Side-chain changes in a minibinder against maltose O-acetyltransferase

The starting design was a 66-residue minibinder with three helices, which lay mainly with its first and third helices against loops of maltose O-acetyltransferase from Pseudobutyrivibrio. Every structure and binding outcome here was computed, not measured.

Target: MEIYFRAIISLFINLKNKIFFQGRYKANLLQSFGPRFRVHMSGKDSKIEIGKKTVTRAGMQLRVEGGTLKIGNQCFFNTNMNITCVDEVTIGDYCQFANNIVIVDHDHDYKQGINPGLVSSPIHIGNNVWVGANAVILRGVTIGDNSVIAAGSVVRKDVPANTVLYQKREDNYKSFQ

Starting design: DLREELILSLREFGPGNRRERRIMEDAVAEARSAPPENLLPIAQKFMREMREAFFGGDDDPAFEFE

Predicted complex (target, then binder):
């Protein structure tokens, strides 16, 4: 019952986005988007493609500024999914994202002081990947099929297929004064 | 260790309805006692069961495609 209501809302969202962004936004008609699903696109070369049967909970935010975002079929995104794309972000089929995940294919070049220049590299996420809550996927990362990213991970390097990434951290303290 | 990280990831998947919470709780219970070689299969089973919960499985004709 709820899924029929969200499917109808998703048709209106897709129609609005198709009118406003025209050929830059392509999404299959059959989706189930939650509340506050937002798309921001700038630049004539920006592109979003979304396959069939994507489900989102509330607060999904897609921001594409000159790059290409592709999402495959039957992906699930829990609350507050945030994807910011200036180069390329691809997500395959059957992926499941827990809440509060950030995907960013660029970074500010902090070595150049306060200058806001960007460095970008494509992100590729394969099929049947589970990304745990509060994870961050950084530029240039490829995550292979069937892999699991443990909650709280900061993914800076490629993850092979059929692999669980989990990170162990040590606290380091340095007092001043 | 991997077991503890898998259990944490299961518990923190995010908001869900009663069916989704039950799927999570069952997966956590299974992961607590499973041999290490079975931890990834447990994660895969969790993903399959959650997919059925999200997409309504075979009972949702709105998502059936020919």
């Amino acid at each position: 019952m709820e899924i029929y209501f969200r499917a109808i809302i998703s048709l209106f969202i897709n129609l609005k986005n198709k009118i406003f962004f025209q050929g830059r936004y392509k999404a299959n008609l059959l989706q189930s988007f939650g509340p506050r699903f937002r798309v921001h696109m700038s630049g004539k070369d920006s592109k979003i493609e979304i396959g069939k049967k994507t489900v989102t909970r509330a607060g999904m935010q897609l921001r594409v500024e000159g790059g290409t975002l592709k999402i495959g079929n039957q992906c699930f995104f829990n609350t507050n999914m945030n994807i910011t794309c200036v180069d390329e972000v691809t997500i395959g089929d059957y992926c499941q994202f827990a809440n509060n995940i950030v995907i960013v294919d660029h970074d500010h070049d902090y070595k150049q002081g306060i200058n806001p220049g960007l460095v970008s590299s494509p992100i590729h996420i394969g099929n049947n990947v589970w990304v745990g809550a509060n994870a961050v996927i950084l530029r240039g990362v490829t995550i292979g099929d069937n892999s699991v990213i443990a909650a709280g991970s900061v993914v800076r390097k490629d993850v092979p297929a059929n692999t669980v990434l989990y990170q162990k951290r040590e606290d380091n303290y340095k007092s001043f004064q | 260790d991997l077991r503890e990280e898998l259990i944490l990831s299961l518990r923190e998947f995010g908001p869900g309805n009663r069916r989704e919470r039950r799927i999570m709780e069952d997966a956590v219970a299974e992961a607590r006692s499973a041999p290490p070689e079975n931890l990834l299969p447990i994660a895969q089973k969790f993903m399959r069961e959650m997919r059925e919960a999200f997409f309504g499985g075979d009972d949702d004709p709105a998502f059936e495609f020919e």

Binder residues Leu6, Ser9, Leu10, Phe13, Ala43, Phe46 and Met47 gathered around target Trp130. Nearby, binder Phe54 and Phe55 covered a patch that included target Val55 and Phe76, while binder Glu20 formed a salt bridge with target Arg57. Each trial altered the working design, meaning the best binder up to that point, and was compared with it.

Trial 1 made the substitution Phe54→Ile in helix 3, where the ring had rested on target Phe76 and Gln96. Predicted affinity rose, and Ile54 entered the working design. It kept the contact with target Phe76 and exchanged Gln96 for Val55, suggesting that a compact, branched hydrophobic side chain fitted this patch better.

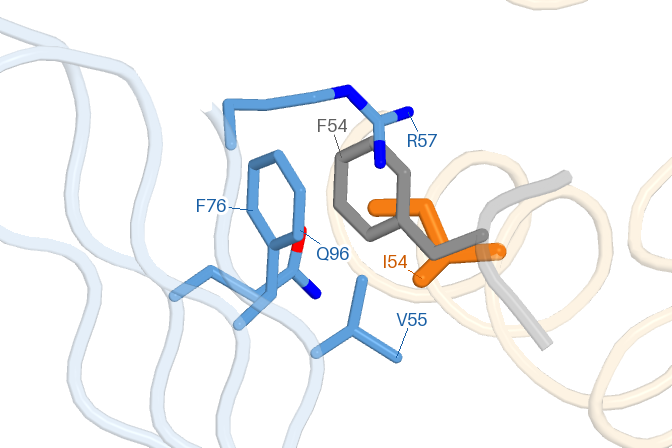
Phe54→Ile, with the old side chain gray, the new one orange, and target Val55, Arg57, Phe76 and Gln96 blue. Throughout, dashed lines are the polar contacts of just the one model drawn; the description keeps to bonds found in a majority of the models.

Trial 2 combined Leu2→Arg + Glu12→Arg + Met47→Trp. In helix 1, Leu2 had touched target Tyr166 and Glu12 had grazed the loops around target Asn99 and Ala133; in helix 3, Met47 had lain against target Asn128, Val129 and Trp130. Predicted binding was greatly reduced. The arginines kept similar contacts and Trp47 still reached target Trp130, but binder Leu6 and Ser9 lost their hold on that ring. The bulky indole may have crowded them away, although it was not tested alone.

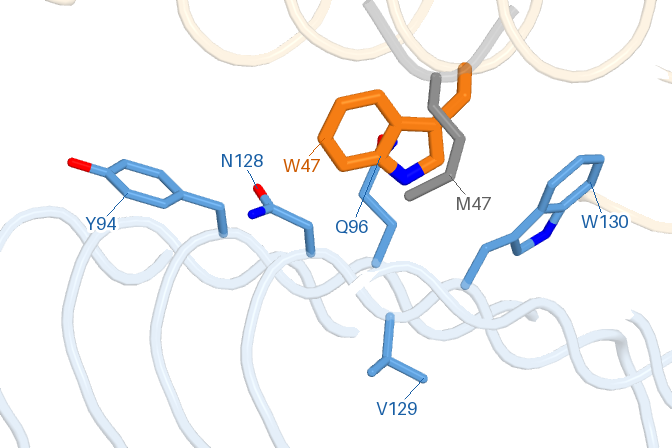
Met47→Trp among target Tyr94, Gln96, Asn128, Val129 and Trp130.

Trial 3 introduced Leu10→Ile + Phe46→Asn + Arg51→His. The first two positions had bordered target Trp130, while Arg51 had touched target Tyr94 and hydrogen-bonded to target Asn128. The variant was predicted to bind more weakly. Ile10 stayed on the tryptophan, but Asn46 hardly reached it, and His51 bonded to target Gln74 instead. Thinner hydrophobic cover around target Trp130 was one plausible cause.

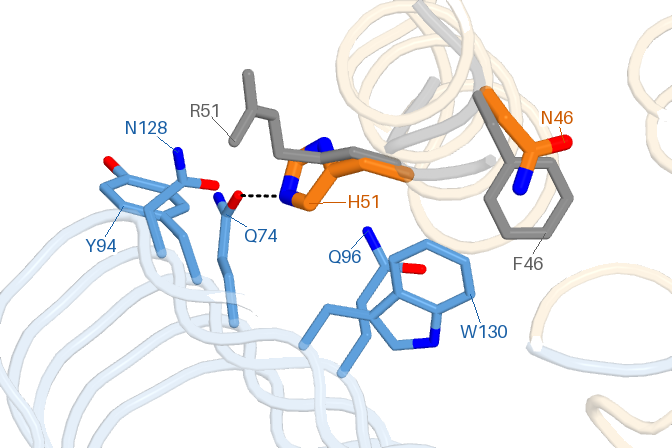
Arg51→His and Phe46→Asn with target Gln74, Tyr94, Asn128 and Trp130.

Trial 4 tested Glu12→Asp + Ala43→Phe + Ile54→Gln. Glu12 had sat at the interface's edge, Ala43 had skimmed target Trp130, and Ile54 had bridged target Val55 and Phe76. Predicted affinity fell sharply. Phe43 met target Trp130 and Val148, but binder Leu6 and Leu10 came off the tryptophan, and Gln54 lost target Val55. Either crowding at 43 or polarity at 54 could have been responsible.

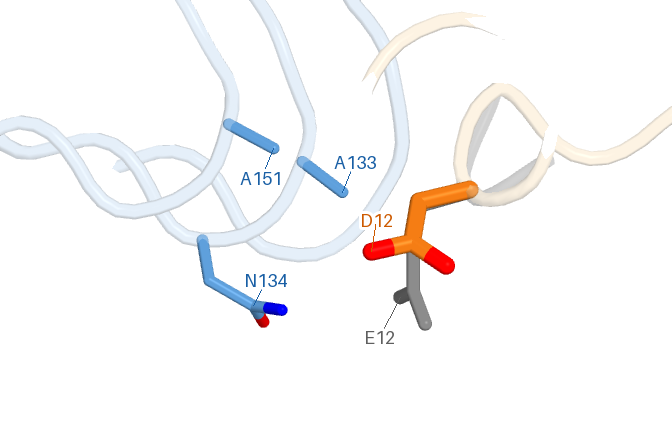
Glu12→Asp near target Ala133, Asn134 and Ala151.

Trial 5 brought together Glu12→Ala + Pro15→Val + Glu20→Gln. Beyond the peripheral Glu12, loop residue Pro15 had contacted target Asn78 and Thr79, and Glu20 in helix 2 had paired with target Arg57. Predicted binding was essentially unchanged, so the working design was retained. Val15 gave up the proline's contacts, but Gln20 hydrogen-bonded to target Arg57, and new bonds from the backbone of binder Gly14 to target Arg57 and Asn78 perhaps compensated.

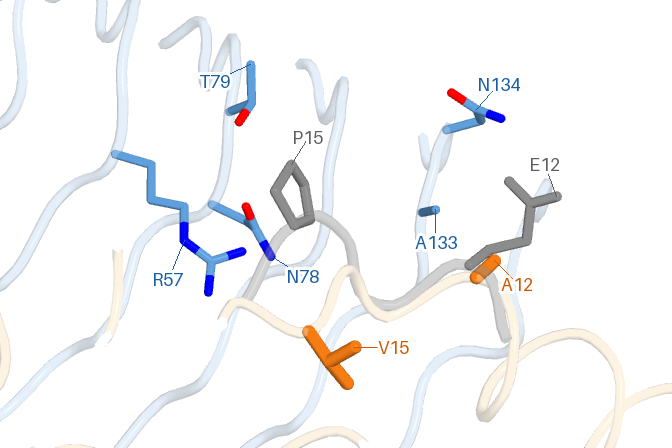
Glu12→Ala and Pro15→Val with target Arg57, Asn78, Thr79, Ala133 and Asn134.

Trial 6 applied Ile54→Gln alone, replacing the side chain that spanned target Val55 and Phe76. The predicted effect was strongly negative. Glutamine held only the Phe76 contact, and its amide probably suited this nonpolar patch poorly. This substitution could by itself have accounted for the drop in trial 4.

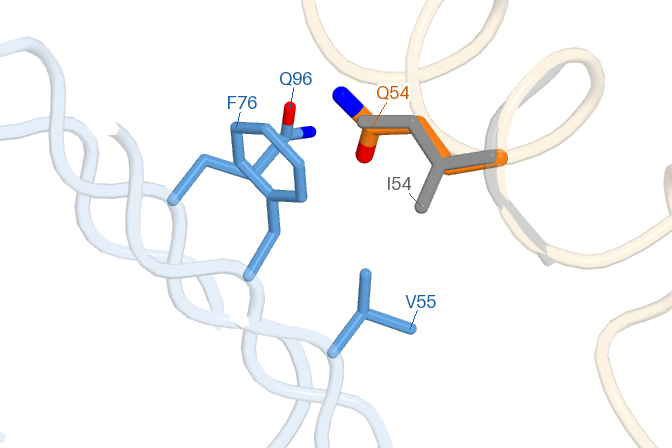
Ile54→Gln beside target Val55, Phe76 and Gln96.

Trial 7 made Met47→Arg + Phe55→Gln + Ala62→Asn. Met47 had lined target residues 128 to 130, Phe55 had covered target Val55 and residues 74 to 76, and Ala62 in the tail had brushed target Ile3 and Ser32. By the model, this design was less likely to bind. Arg47 and Gln55 both hydrogen-bonded to the target backbone, but they lost target Val129 and Phe76 respectively, and Asn62 found no lasting partner. The new bonds may not have repaid the cost of taking polar groups out of water.

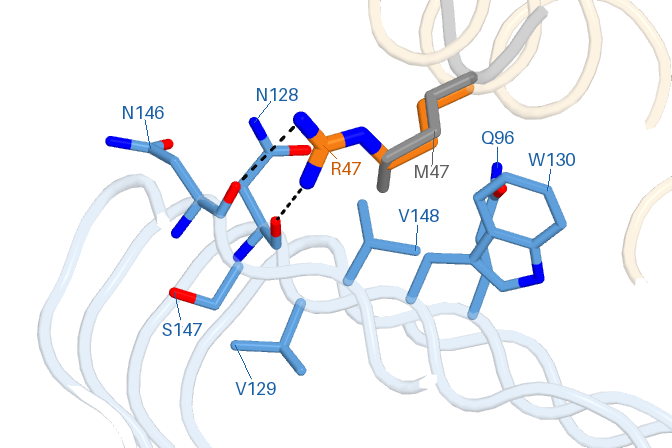
Met47→Arg with target Gln96, Asn128, Val129, Trp130 and Asn146.

Trial 8 used Glu12→Gly + Arg21→Leu + Met47→Arg, changing the same methionine along with the marginal Glu12 and a helix 2 residue, Arg21, that had no stable target contact. Predicted affinity fell. Arg47 bonded to the backbone of target Asn128, Asn146 and Ser147 while leaving Val129 and Trp130. Two losses sharing this arginine suggested that the site preferred nonpolar methionine, though glycine might also have loosened helix 1.

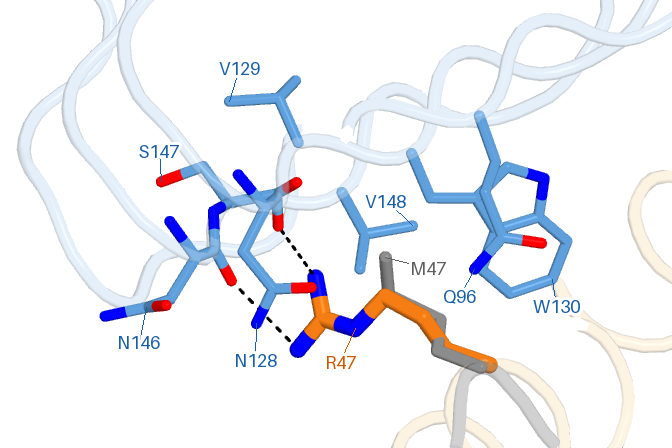
Met47→Arg with target Asn128, Val129, Trp130, Asn146 and Ser147.

Trial 9 placed Ile54→Pro at the contact with target Val55 and Phe76. The design was predicted to bind far more weakly. Proline only grazed target Val55 and, lacking a backbone NH, probably also disturbed helix 3.

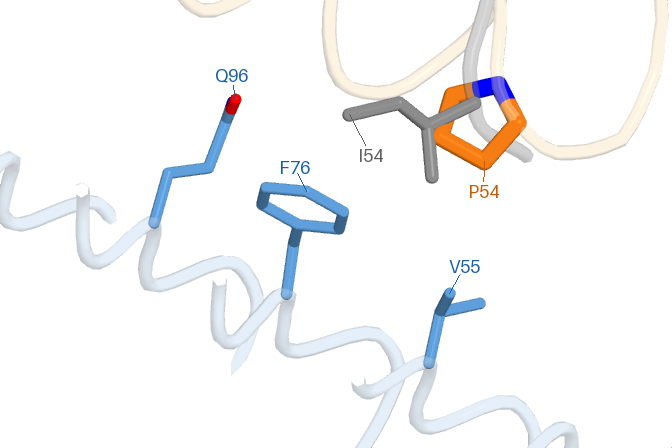
Ile54→Pro beside target Val55, Phe76 and Gln96.

Trial 10 made Ala62→Gly, removing a methyl group from a residue in faint contact with target Ile3 and Ser32. The predicted effect was about neutral, and the substitution was not kept. Gly62 made no persistent contact, so the alanine had apparently contributed little.

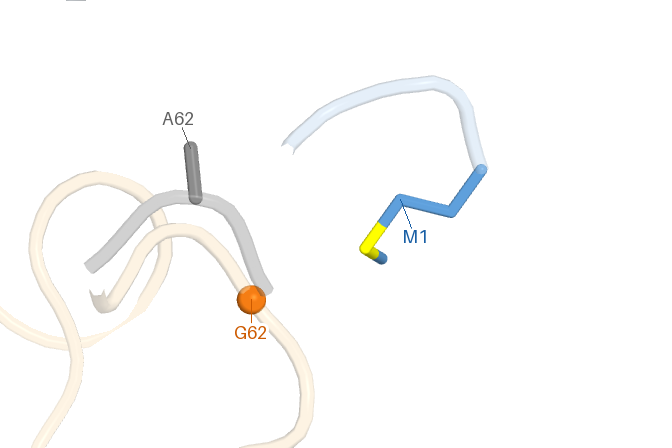
Ala62→Gly with target Met1, the old binder overlaid on the new pose.

Trial 11 isolated Glu12→Asp, where the glutamate had lightly touched target Ala98, Asn99, Ala133 and Asn134. Predicted affinity stayed about level, and Glu12 remained. Aspartate skimmed the same residues except Asn134, consistent with a position that bore little of the interface.

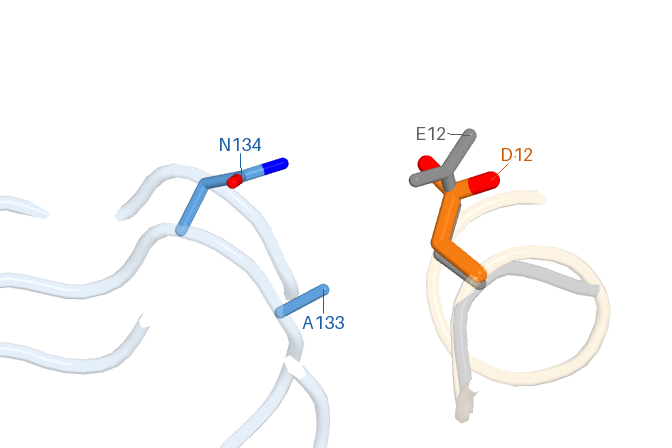
Glu12→Asp near target Ala133 and Asn134.

Trial 12 returned to the residue between target Val55 and Phe76 with Ile54→Ala. Predicted binding was much reduced. Alanine reached only Phe76. Since alanine favors helices, lost nonpolar bulk was the likelier explanation: of the residues tried here, only isoleucine firmly engaged both target side chains.

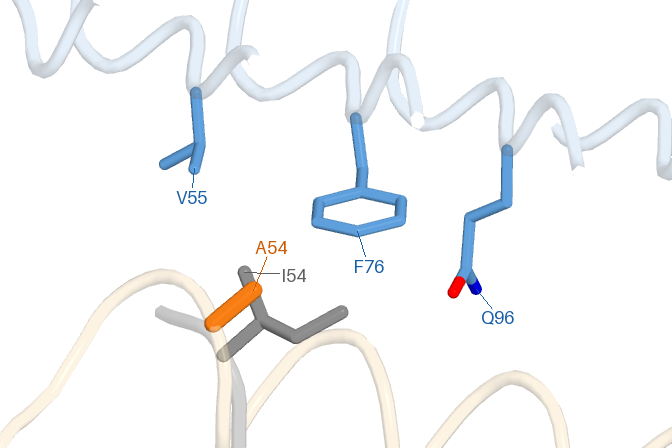
Ile54→Ala beside target Val55, Phe76 and Gln96.

Trial 13 combined Asp1→Ser + Leu40→Phe + Phe55→Gln. Asp1 had just reached target Tyr166, Leu40 in helix 3 had leaned on target Val164, and Phe55 had covered target Val55 and residues 74 to 76. Predicted binding improved, and all three joined the working design. Phe40 spread across target Asn146, Asn162 and Val164, and Gln55 hydrogen-bonded to the backbone of target Lys53, Gln74 and Cys75. Binder Gln44 also gained bonds to target Asn128 and Asn146, while Ser1 stayed marginal. Helix 3 thus seemed better anchored at two separate points, but no single substitution could be credited, especially as Gln55 had also been part of the loss in trial 7.

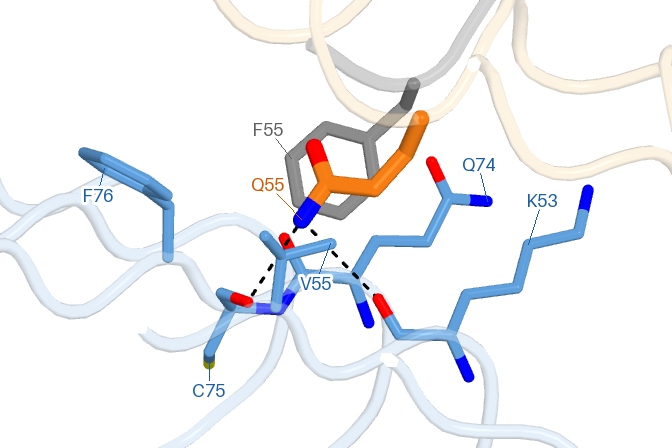
Phe55→Gln with target Lys53, Val55, Gln74, Cys75 and Phe76.

Trial 14 tested Ser9→Glu in helix 1, where serine had sat against target Trp130 and hydrogen-bonded to the backbone of target Ala151. Predicted affinity fell steeply. Glutamate kept both interactions and added contact with target Ala150, so the contacts did not explain the loss. Burying a charge in a tight space was a possible cause.

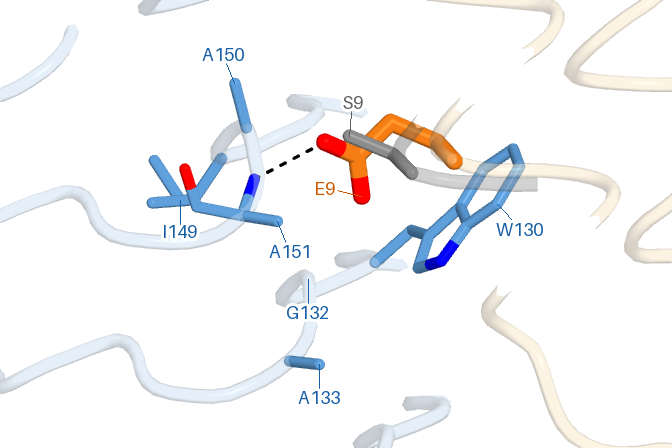
Ser9→Glu among target Trp130, Gly132, Ala133, Ala150 and Ala151.

Trial 15 introduced Leu10→Glu + Phe13→Pro + Phe40→Ile. Leu10 had touched target Trp130, loop residue Phe13 had nestled among target Phe76, Gln96 and Trp130, and Phe40 had covered the patch around target Val164. The model made this variant far less likely to bind. The binder adopted a different pose, in which none of the new residues kept a regular target contact. Removing several hydrophobic anchors together probably undid the original fit.

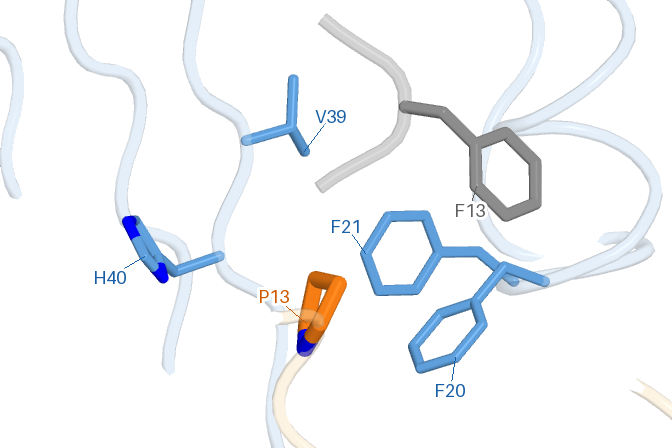
Phe13→Pro with target Phe20, Phe21, Val39 and His40, the old binder overlaid on the new pose.

The best design overall came from trial 13 and carried Asp1→Ser + Leu40→Phe + Phe54→Ile + Phe55→Gln. It was predicted to bind far more tightly than the start, with a confidently modelled interface.

Final design: SLREELILSLREFGPGNRRERRIMEDAVAEARSAPPENLFPIAQKFMREMREAIQGGDDDPAFEFE

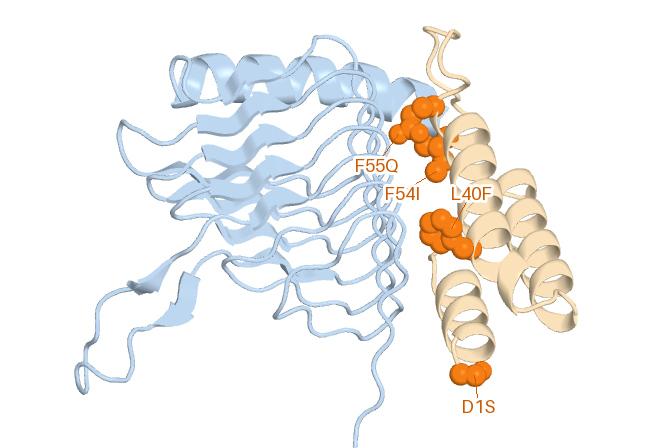
The final complex, with the target pale blue, the binder pale orange and side chains that differ from the start as orange spheres.

For this target, the predictions favored a largely hydrophobic collar around its Trp130, supplied by binder Leu6, Leu10, Phe13, Ala43, Phe46 and Met47, with a small, neutral serine at position 9. The clearest preference was for branched, nonpolar isoleucine at binder position 54, spanning target Val55 and Phe76. An aromatic ring at binder position 40 and a backbone-bonding glutamine at 55 were favored as part of one combination, while positions 12 and 62 tolerated modest changes. The predictions argued against glutamate at 9 and against glutamine, alanine or proline at 54. Less directly, since those substitutions came in groups, they also discouraged bulky or charged replacements for binder Met47 and stripping hydrophobic side chains from positions 10, 13 and 46.